User: The target is a Mor transcription activator family protein from Zoogloea sp.

Target sequence: MNLPPVIRDLAALIGIENVMVLLDHHMLGCDWRISKTRDSEWYREWSDVLGEGPTDVVMRAWGGEVVYFANCAKVIQQERDRAMVAQYDALIADGLSTRAARRTLCRKFRLSDKRVRLIVNGAPPPVTQGPSILTNEQLDMFGF

Starting binder: SLREEIREIFRKSKSPGEEADKLYELVIEAYLSGDYSLKELAEIIREVRKEYEEKKKAEEEESQ

Structure prediction before any mutation:
Amino acid sequence: MNLPPVIRDLAALIGIENVMVLLDHHMLGCDWRISKTRDSEWYREWSDVLGEGPTDVVMRAWGGEVVYFANCAKVIQQERDRAMVAQYDALIADGLSTRAARRTLCRKFRLSDKRVRLIVNGAPPPVTQGPSILTNEQLDMFGF
Amino acid sequence: SLREEIREIFRKSKSPGEEADKLYELVIEAYLSGDYSLKELAEIIREVRKEYEEKKKAEEEESQ
Repeated sequence: MNLPPVIRDLAALIGIENVMVLLDHHMLGCDWRISKTRDSEWYREWSDVLGEGPTDVVMRAWGGEVVYFANCAKVIQQERDRAMVAQYDALIADGLSTRAARRTLCRKFRLSDKRVRLIVNGAPPPVTQGPSILTNEQLDMFGF
Repeated sequence: SLREEIREIFRKSKSPGEEADKLYELVIEAYLSGDYSLKELAEIIREVRKEYEEKKKAEEEESQ
């Protein structure tokens, strides 16, 4: 599984840890007008989250451009769901009841029983909801 | 350990792009294990990066 090219370039500029902060703050998955100066809405919003250092690096690299930052939240959620189904099947094979298996997964992945039931029973995640990457608790709060 | 795996990525990567690719794969594996949140992983990577850069800077100063 590969990073979208723009996200990979961003991670190379400012480090993956700063990209993950932007994802956590719901700041990816849209266009941003990257300014050439610190006097812009983009600069204020990104520097409030990342600090001036990383924001200045992005400004130097892409100042004057409109950049679309692909939202990779759906891909990561699909990988999580796939892993959860595999672990569910393994627990059933080990002799756990469906309820006990779901309880184990709820604790491990920090999801509600309702959400785990949807995932392990093969319900696809909602494709019309493309939120940013969130904690499992945040995903559960939004119905994922 | 996760921290040692991150240190190994910093030592072995030949470009910032290669580093980003390797860290991404590690983050996804660690996240899917269920043991870490994405926020925790970001904090761990930031700490190890800071340590690595400080060590590298100190080594360069000694060799000058």

Expert: All structures and effects discussed here are computed, and none has been confirmed by experiment.

User: What does Leu38Tyr do in the binder? The leucine, on helix 3, rests against target Met20.

Expert: It is predicted to be neutral, so the parent sequence stands. Tyrosine keeps Met20 and also reaches target Leu23 and Asp24, but the wider contact brings no clear gain.

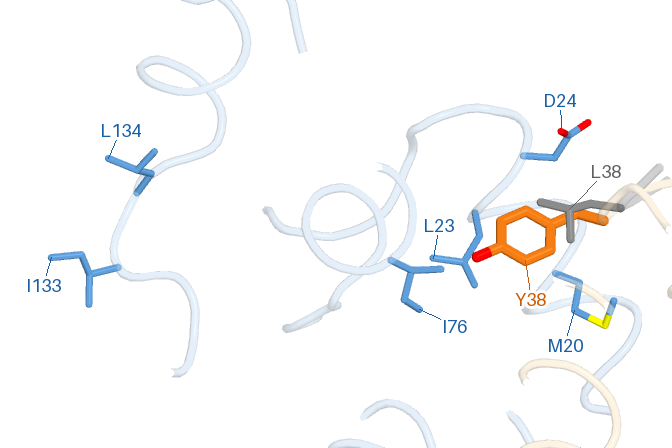
Leu38Tyr near Met20, Leu23 and Asp24, with the old side chain gray, the new one orange and target residues blue. Throughout, dashed lines are the polar contacts of just the one model drawn; the text counts only contacts that most of the models share.

User: What about Leu32Ile, on helix 2, where leucine lies against target Glu79 and Arg80?

Expert: This variant is a better predicted binder and becomes the parent sequence. Isoleucine keeps those contacts and adds target Ala83, while binder Tyr24 picks up target Asn2. The beta-branched shape may fit this helical surface more closely.

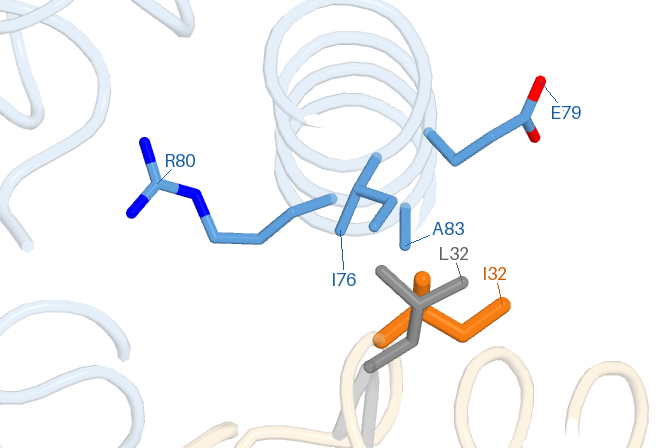
Leu32Ile with target Glu79, Arg80 and Ala83.

User: And Glu18Phe/Ile32Met/Ile45Gln/Arg49Ile? Glu18 grazes target Arg8, and Ile32 meets Glu79, Arg80 and Ala83. Ile45 touches target Ile16 and Glu17, and Arg49 forms a salt bridge with Glu17.

Expert: A much weaker binder is expected, with no reliable placement on the target, so the swaps are dropped. Removing a salt bridge and making a hydrophobic contact polar could both hurt, but no single swap can be blamed.

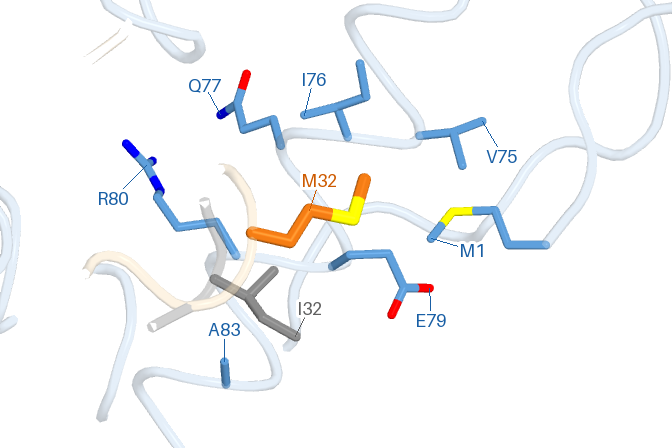
Ile32Met overlaid on the parent's pose, near target Ile76, Glu79, Arg80 and Ala83.

User: How does Leu38Tyr fare alongside Ile32? Here Leu38 touches target Met20, Ile76, Phe142 and Phe144.

Expert: This time it is predicted to be beneficial, and it joins the parent sequence. Tyrosine again covers target Met20, Leu23 and Asp24. Binder Gly34 and Asp35 gain backbone hydrogen bonds to target Arg110, and Asp35 pairs with Lys108, although binder Ser33 loses its bond to that lysine. Since the ring's own contacts are the same as in its earlier test, the benefit may come from how the neighboring loop settles.

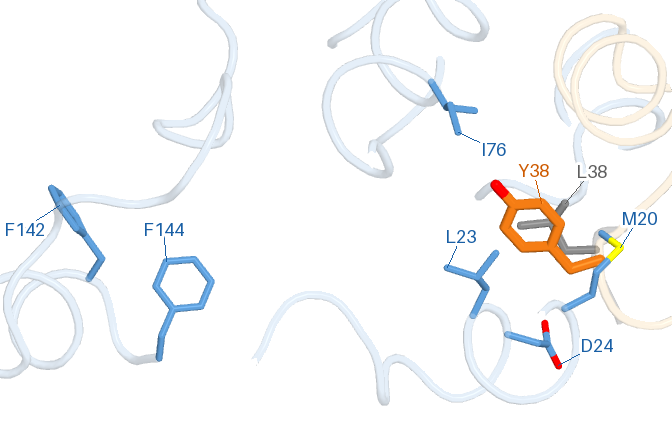
Leu38Tyr with target Met20, Leu23, Asp24, Phe142 and Phe144.

User: Asp21 lies against target Arg8 and forms a salt bridge with it. What happens with Asp21Ser?

Expert: The prediction is neutral, and Asp21 stays. Serine only brushes target Leu3 and Arg8, and binder Gly17 loses its backbone hydrogen bond to Arg8. That salt bridge appears dispensable, perhaps because water competes for the charges.

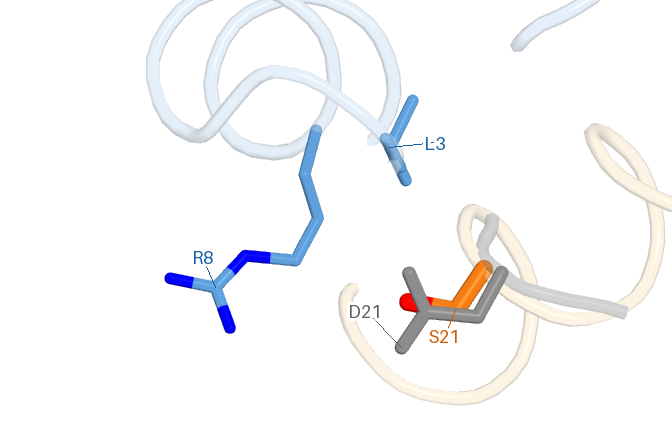
Asp21Ser with target Leu3 and Arg8.

User: What about Arg46Asp? The arginine touches target Glu17 and hydrogen-bonds to Asn18.

Expert: Predicted binding is about the same, and the swap is not kept. Aspartate loses the hydrogen bond and puts a negative charge beside Glu17. The contacts do not explain why this is tolerated.

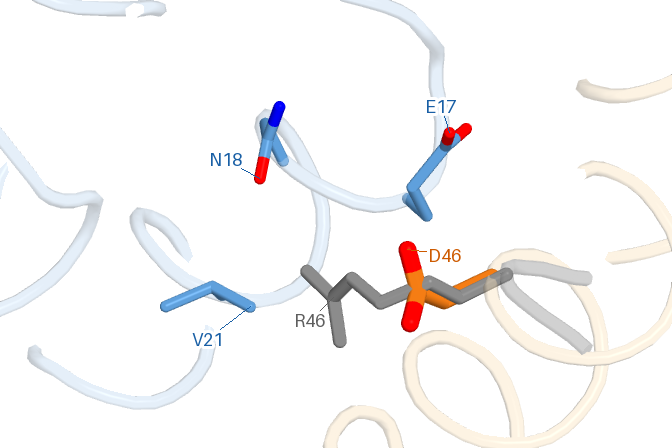
Arg46Asp with target Glu17, Asn18 and Val21.

User: And Tyr31Asp, where the ring sits against target Ile76 and Arg80?

Expert: That is predicted to be strongly deleterious, so Tyr31 remains. Aspartate touches only Ile76. Binder Ile28 slips off that residue, and the bonds from binder Ser33 to target Gln87 and from Asp35 to Lys108 disappear. A charged group beside hydrophobic Ile76 may be costly enough to shift the helix.

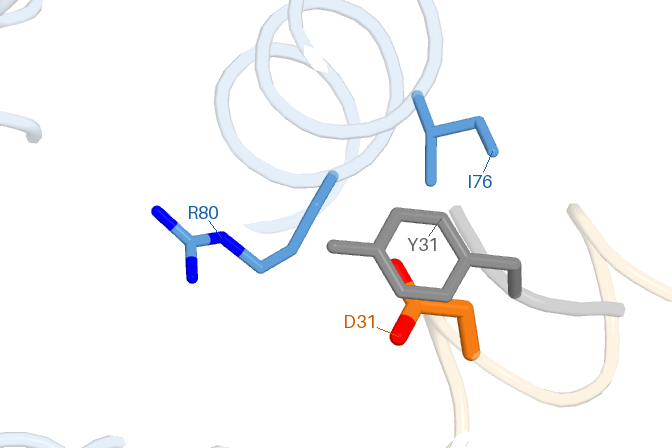
Tyr31Asp with target Ile76 and Arg80.

User: What does Asp21Glu/Tyr24Trp/Val27Leu/Ser33Gln do? Asp21 pairs with target Arg8, Tyr24 touches Leu3 and Ile16, Val27 touches Met20, and the Ser33 backbone bonds to Gln87.

Expert: This variant is expected to be a stronger binder, and all four swaps enter the parent sequence. Trp24 spreads over target Leu3, Ile7, Met20, Leu23 and Ile76, while Leu27 spans Ile16 and Met20. Glu21 keeps the salt bridge and reaches Leu3, and Gln33 adds a side-chain hydrogen bond to Gln87. Fuller coverage of the hydrophobic patch is a plausible reason, though the credit belongs to the set.

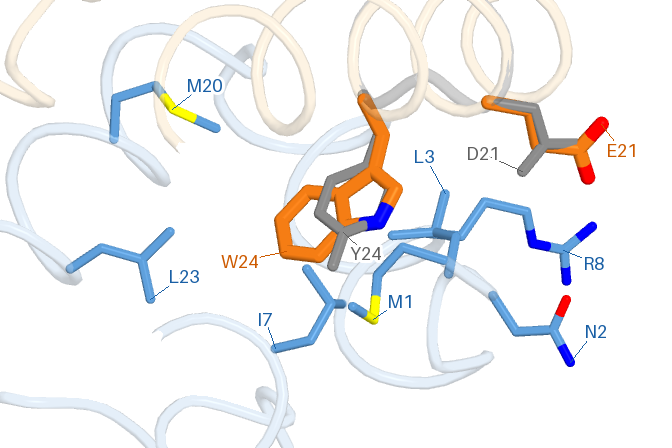
Tyr24Trp and Asp21Glu with target Leu3, Ile7, Arg8, Met20 and Leu23.

User: What about Asp35Gln? This loop aspartate has a salt bridge to target Lys108 and a backbone hydrogen bond to Arg110.

Expert: It comes out neutral in the prediction and is left aside. Glutamine loses both and merely skims Lys108, suggesting that these bonds contribute little on their own.

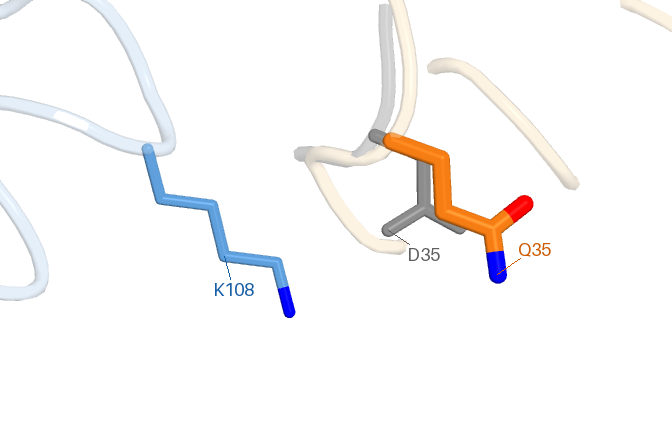
Asp35Gln with target Lys108.

User: And Tyr31Asn, replacing the ring that meets target Ile76 and Arg80?

Expert: No clear change is predicted, so the parent sequence keeps tyrosine. Asparagine hardly reaches Ile76, and binder Trp24 trades target Ile76 for Pro4. Aspartate is similar in size, so its penalty may reflect charge, although it was tested in an earlier parent sequence.

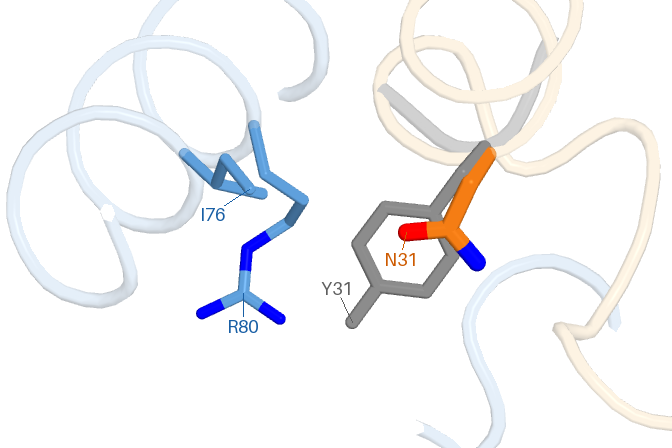
Tyr31Asn with target Ile76 and Arg80.

User: How does Tyr31Ile compare, at that same contact with target Ile76 and Arg80?

Expert: It too is predicted to be neutral and is not adopted. Isoleucine makes only light contact with both, and binder Trp24 shifts as it does with asparagine. The aromatic ring seems optional in this background.

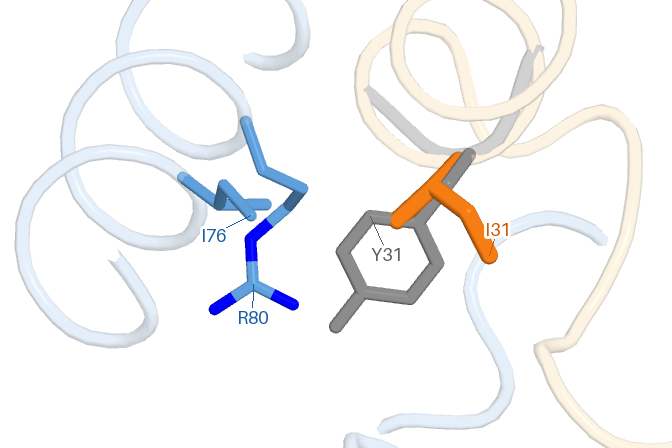
Tyr31Ile with target Ile76 and Arg80.

User: What happens with Glu21Arg/Ile32Leu/Tyr36Leu/Tyr38Gln? Glu21 touches target Leu3 and pairs with Arg8, and Ile32 meets Glu79 and Arg80. Tyr36 grazes target Arg110, while Tyr38 covers Met20, Leu23 and Asp24.

Expert: The result is a far poorer predicted binder with no dependable bound arrangement, and it is discarded. Arg21 could repel target Arg8, and the swaps at 32 and 38 remove residues favored earlier. Their separate effects are unknown.

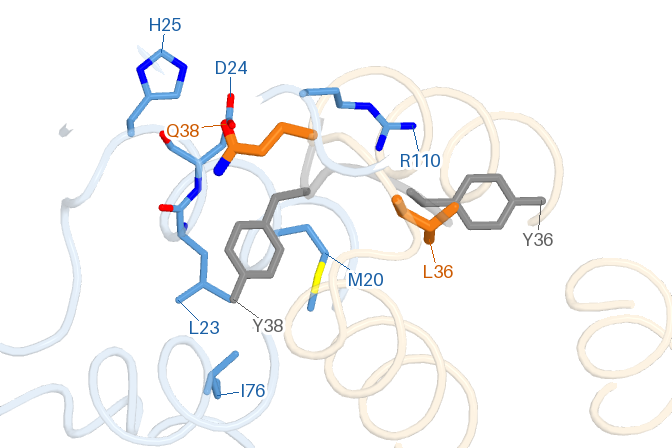
Tyr38Gln and Tyr36Leu overlaid on the parent's pose, near target Met20, Leu23, Asp24 and Arg110.

User: What about Ile32Thr alone, where isoleucine rests on target Glu79 and Arg80?

Expert: The predicted effect is neutral, and isoleucine stays. Threonine holds both contacts, though the binder's loop loses its backbone bonds to target Arg110. Threonine is also beta-branched, so shape may matter more here than hydrophobicity.

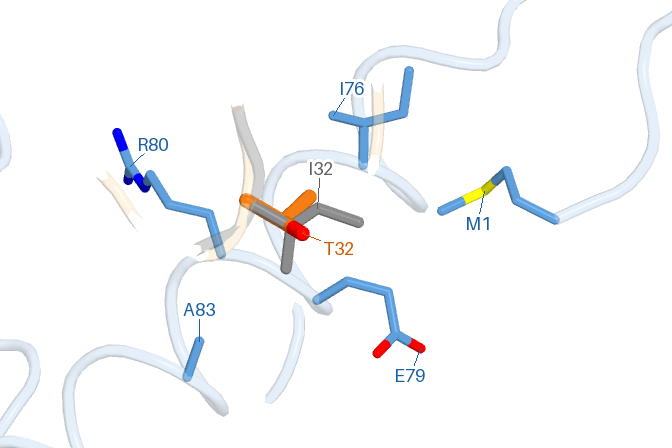
Ile32Thr with target Glu79, Arg80 and Ala83.

User: And Ile28Tyr/Ile32Val/Asp35Gln/Ile45Phe? On the target, Ile28 touches Met1 and Ile76, Ile32 touches Glu79 and Arg80, Asp35 bonds to Lys108 and Arg110, and Ile45 touches Ile16 and Glu17.

Expert: Together they are predicted to be deleterious, and none is retained. Tyr28 adds target Leu3 and Glu79, but Val32 loses Arg80, Gln35 loses the salt bridge, and Phe45 loses Ile16. Binder Pro16 and Glu21 also give up packing contacts. The bulky rings may displace the helices, though only Asp35Gln was tested alone, with a neutral prediction.

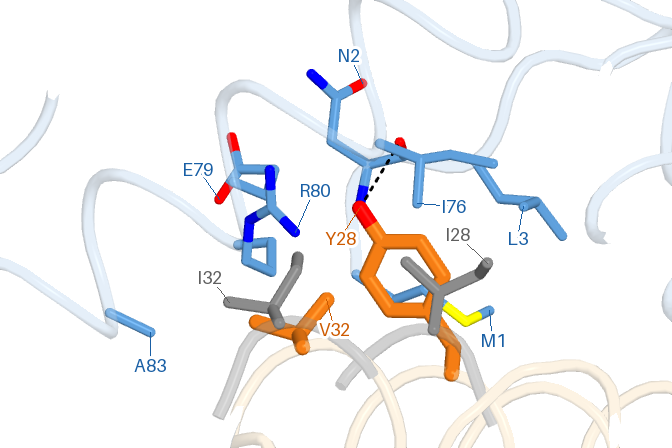
Ile32Val and Ile28Tyr with target Met1, Leu3, Ile76, Glu79 and Arg80.

User: What does Arg46Lys do to the arginine's contact with target Glu17 and hydrogen bond to Asn18?

Expert: Binding is expected to be about as strong, and the parent sequence is unchanged. Lysine touches Glu17 but loses the hydrogen bond. As with aspartate, that bond seems to matter little.

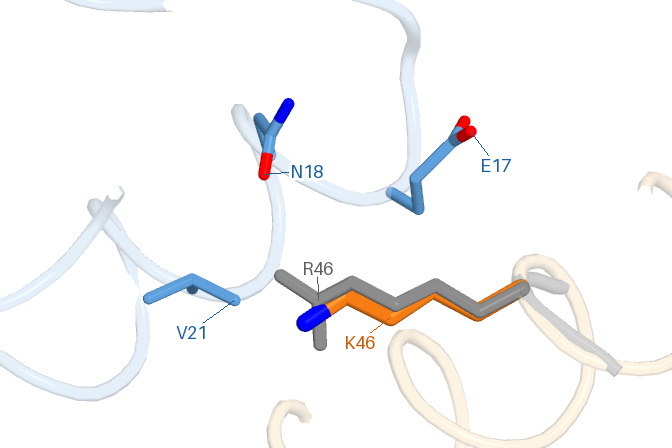
Arg46Lys with target Glu17, Asn18 and Val21.

User: How about Glu21Asp/Gly34Trp/Tyr38Leu/Glu40Asp? Glu21 meets target Leu3 and Arg8, and Tyr38 covers Met20, Leu23 and Asp24. Target Arg110 bonds to the Gly34 backbone and forms a salt bridge with Glu40.

Expert: This is expected to be a much weaker binder and is set aside. Asp21 keeps the Arg8 salt bridge and Leu38 keeps the tyrosine's partners, but neither Trp34 nor Asp40 holds a stable contact. Binder Gln33 also loses target Gln87. Replacing glycine may distort the loop, although that swap is not isolated.

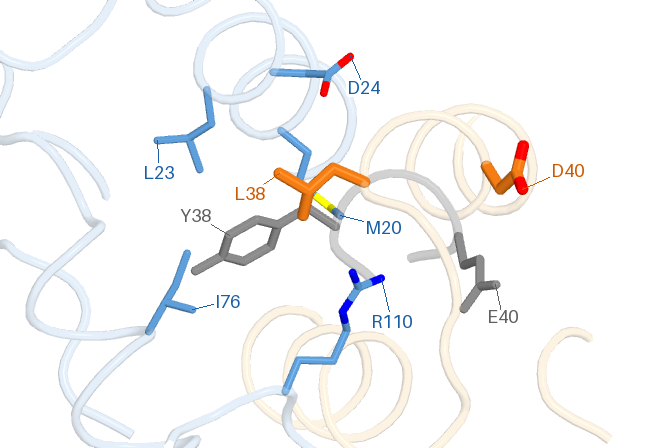
Tyr38Leu and Glu40Asp with target Met20, Leu23, Asp24 and Arg110.

User: And Asp35Leu, at the aspartate that bonds to target Lys108 and Arg110?

Expert: It is predicted to be neutral, so aspartate is kept. Leucine only skims both residues, and binder Trp24 gains target Cys72. Like glutamine, it suggests that this position needs no charge.

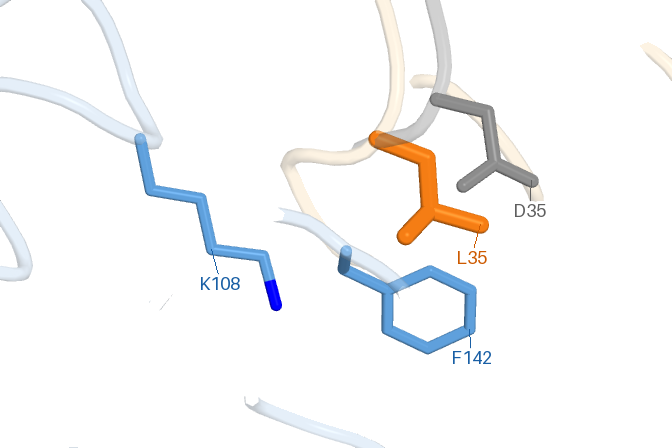
Asp35Leu with target Lys108 and Phe142.

User: Which design is best overall?

Expert: The one carrying Asp21Glu/Tyr24Trp/Val27Leu/Leu32Ile/Ser33Gln/Leu38Tyr, a far better predicted binder than the start, with a confidently modelled interface.

Final binder: SLREEIREIFRKSKSPGEEAEKLWELLIEAYIQGDYSYKELAEIIREVRKEYEEKKKAEEEESQ

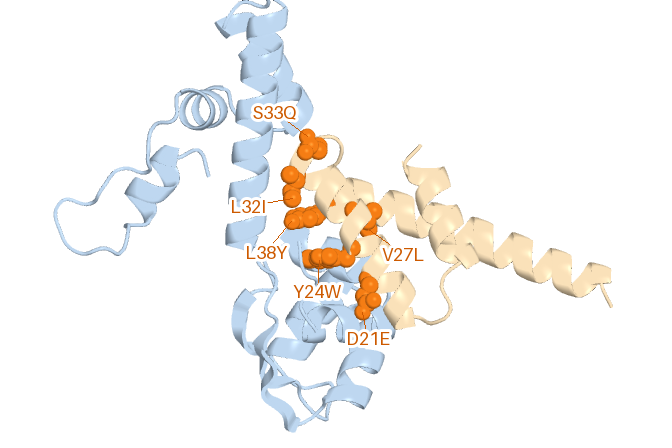
The final complex, with the target pale blue, the binder pale orange and the changed side chains as orange spheres.

User: What does this target want from a binder?

Expert: The predictions favor covering its hydrophobic patch around Leu3, Ile7, Ile16, Met20, Leu23 and Ile76. The binder does this with large rings at 24 and 38 and aliphatic side chains at 27, 28 and 45. Only Tyr38 was tested singly, and it helped only once Ile32 was present. Position 32 favors isoleucine over leucine against target Glu79 and Arg80, and tolerates threonine.

Around that patch, binder Glu21, Gln33, Glu40 and Arg49 pair with target Arg8, Gln87, Arg110 and Glu17, respectively, though their individual worth is unproven. Binder positions 35 and 46 are permissive, and 31 accepts the uncharged replacements tried.

The clearest thing to avoid is aspartate at 31. Arginine at 21, tryptophan in place of Gly34, rings at 28 and 45, and loss of Arg49 also deserve caution, though each appears only in combinations predicted to be deleterious.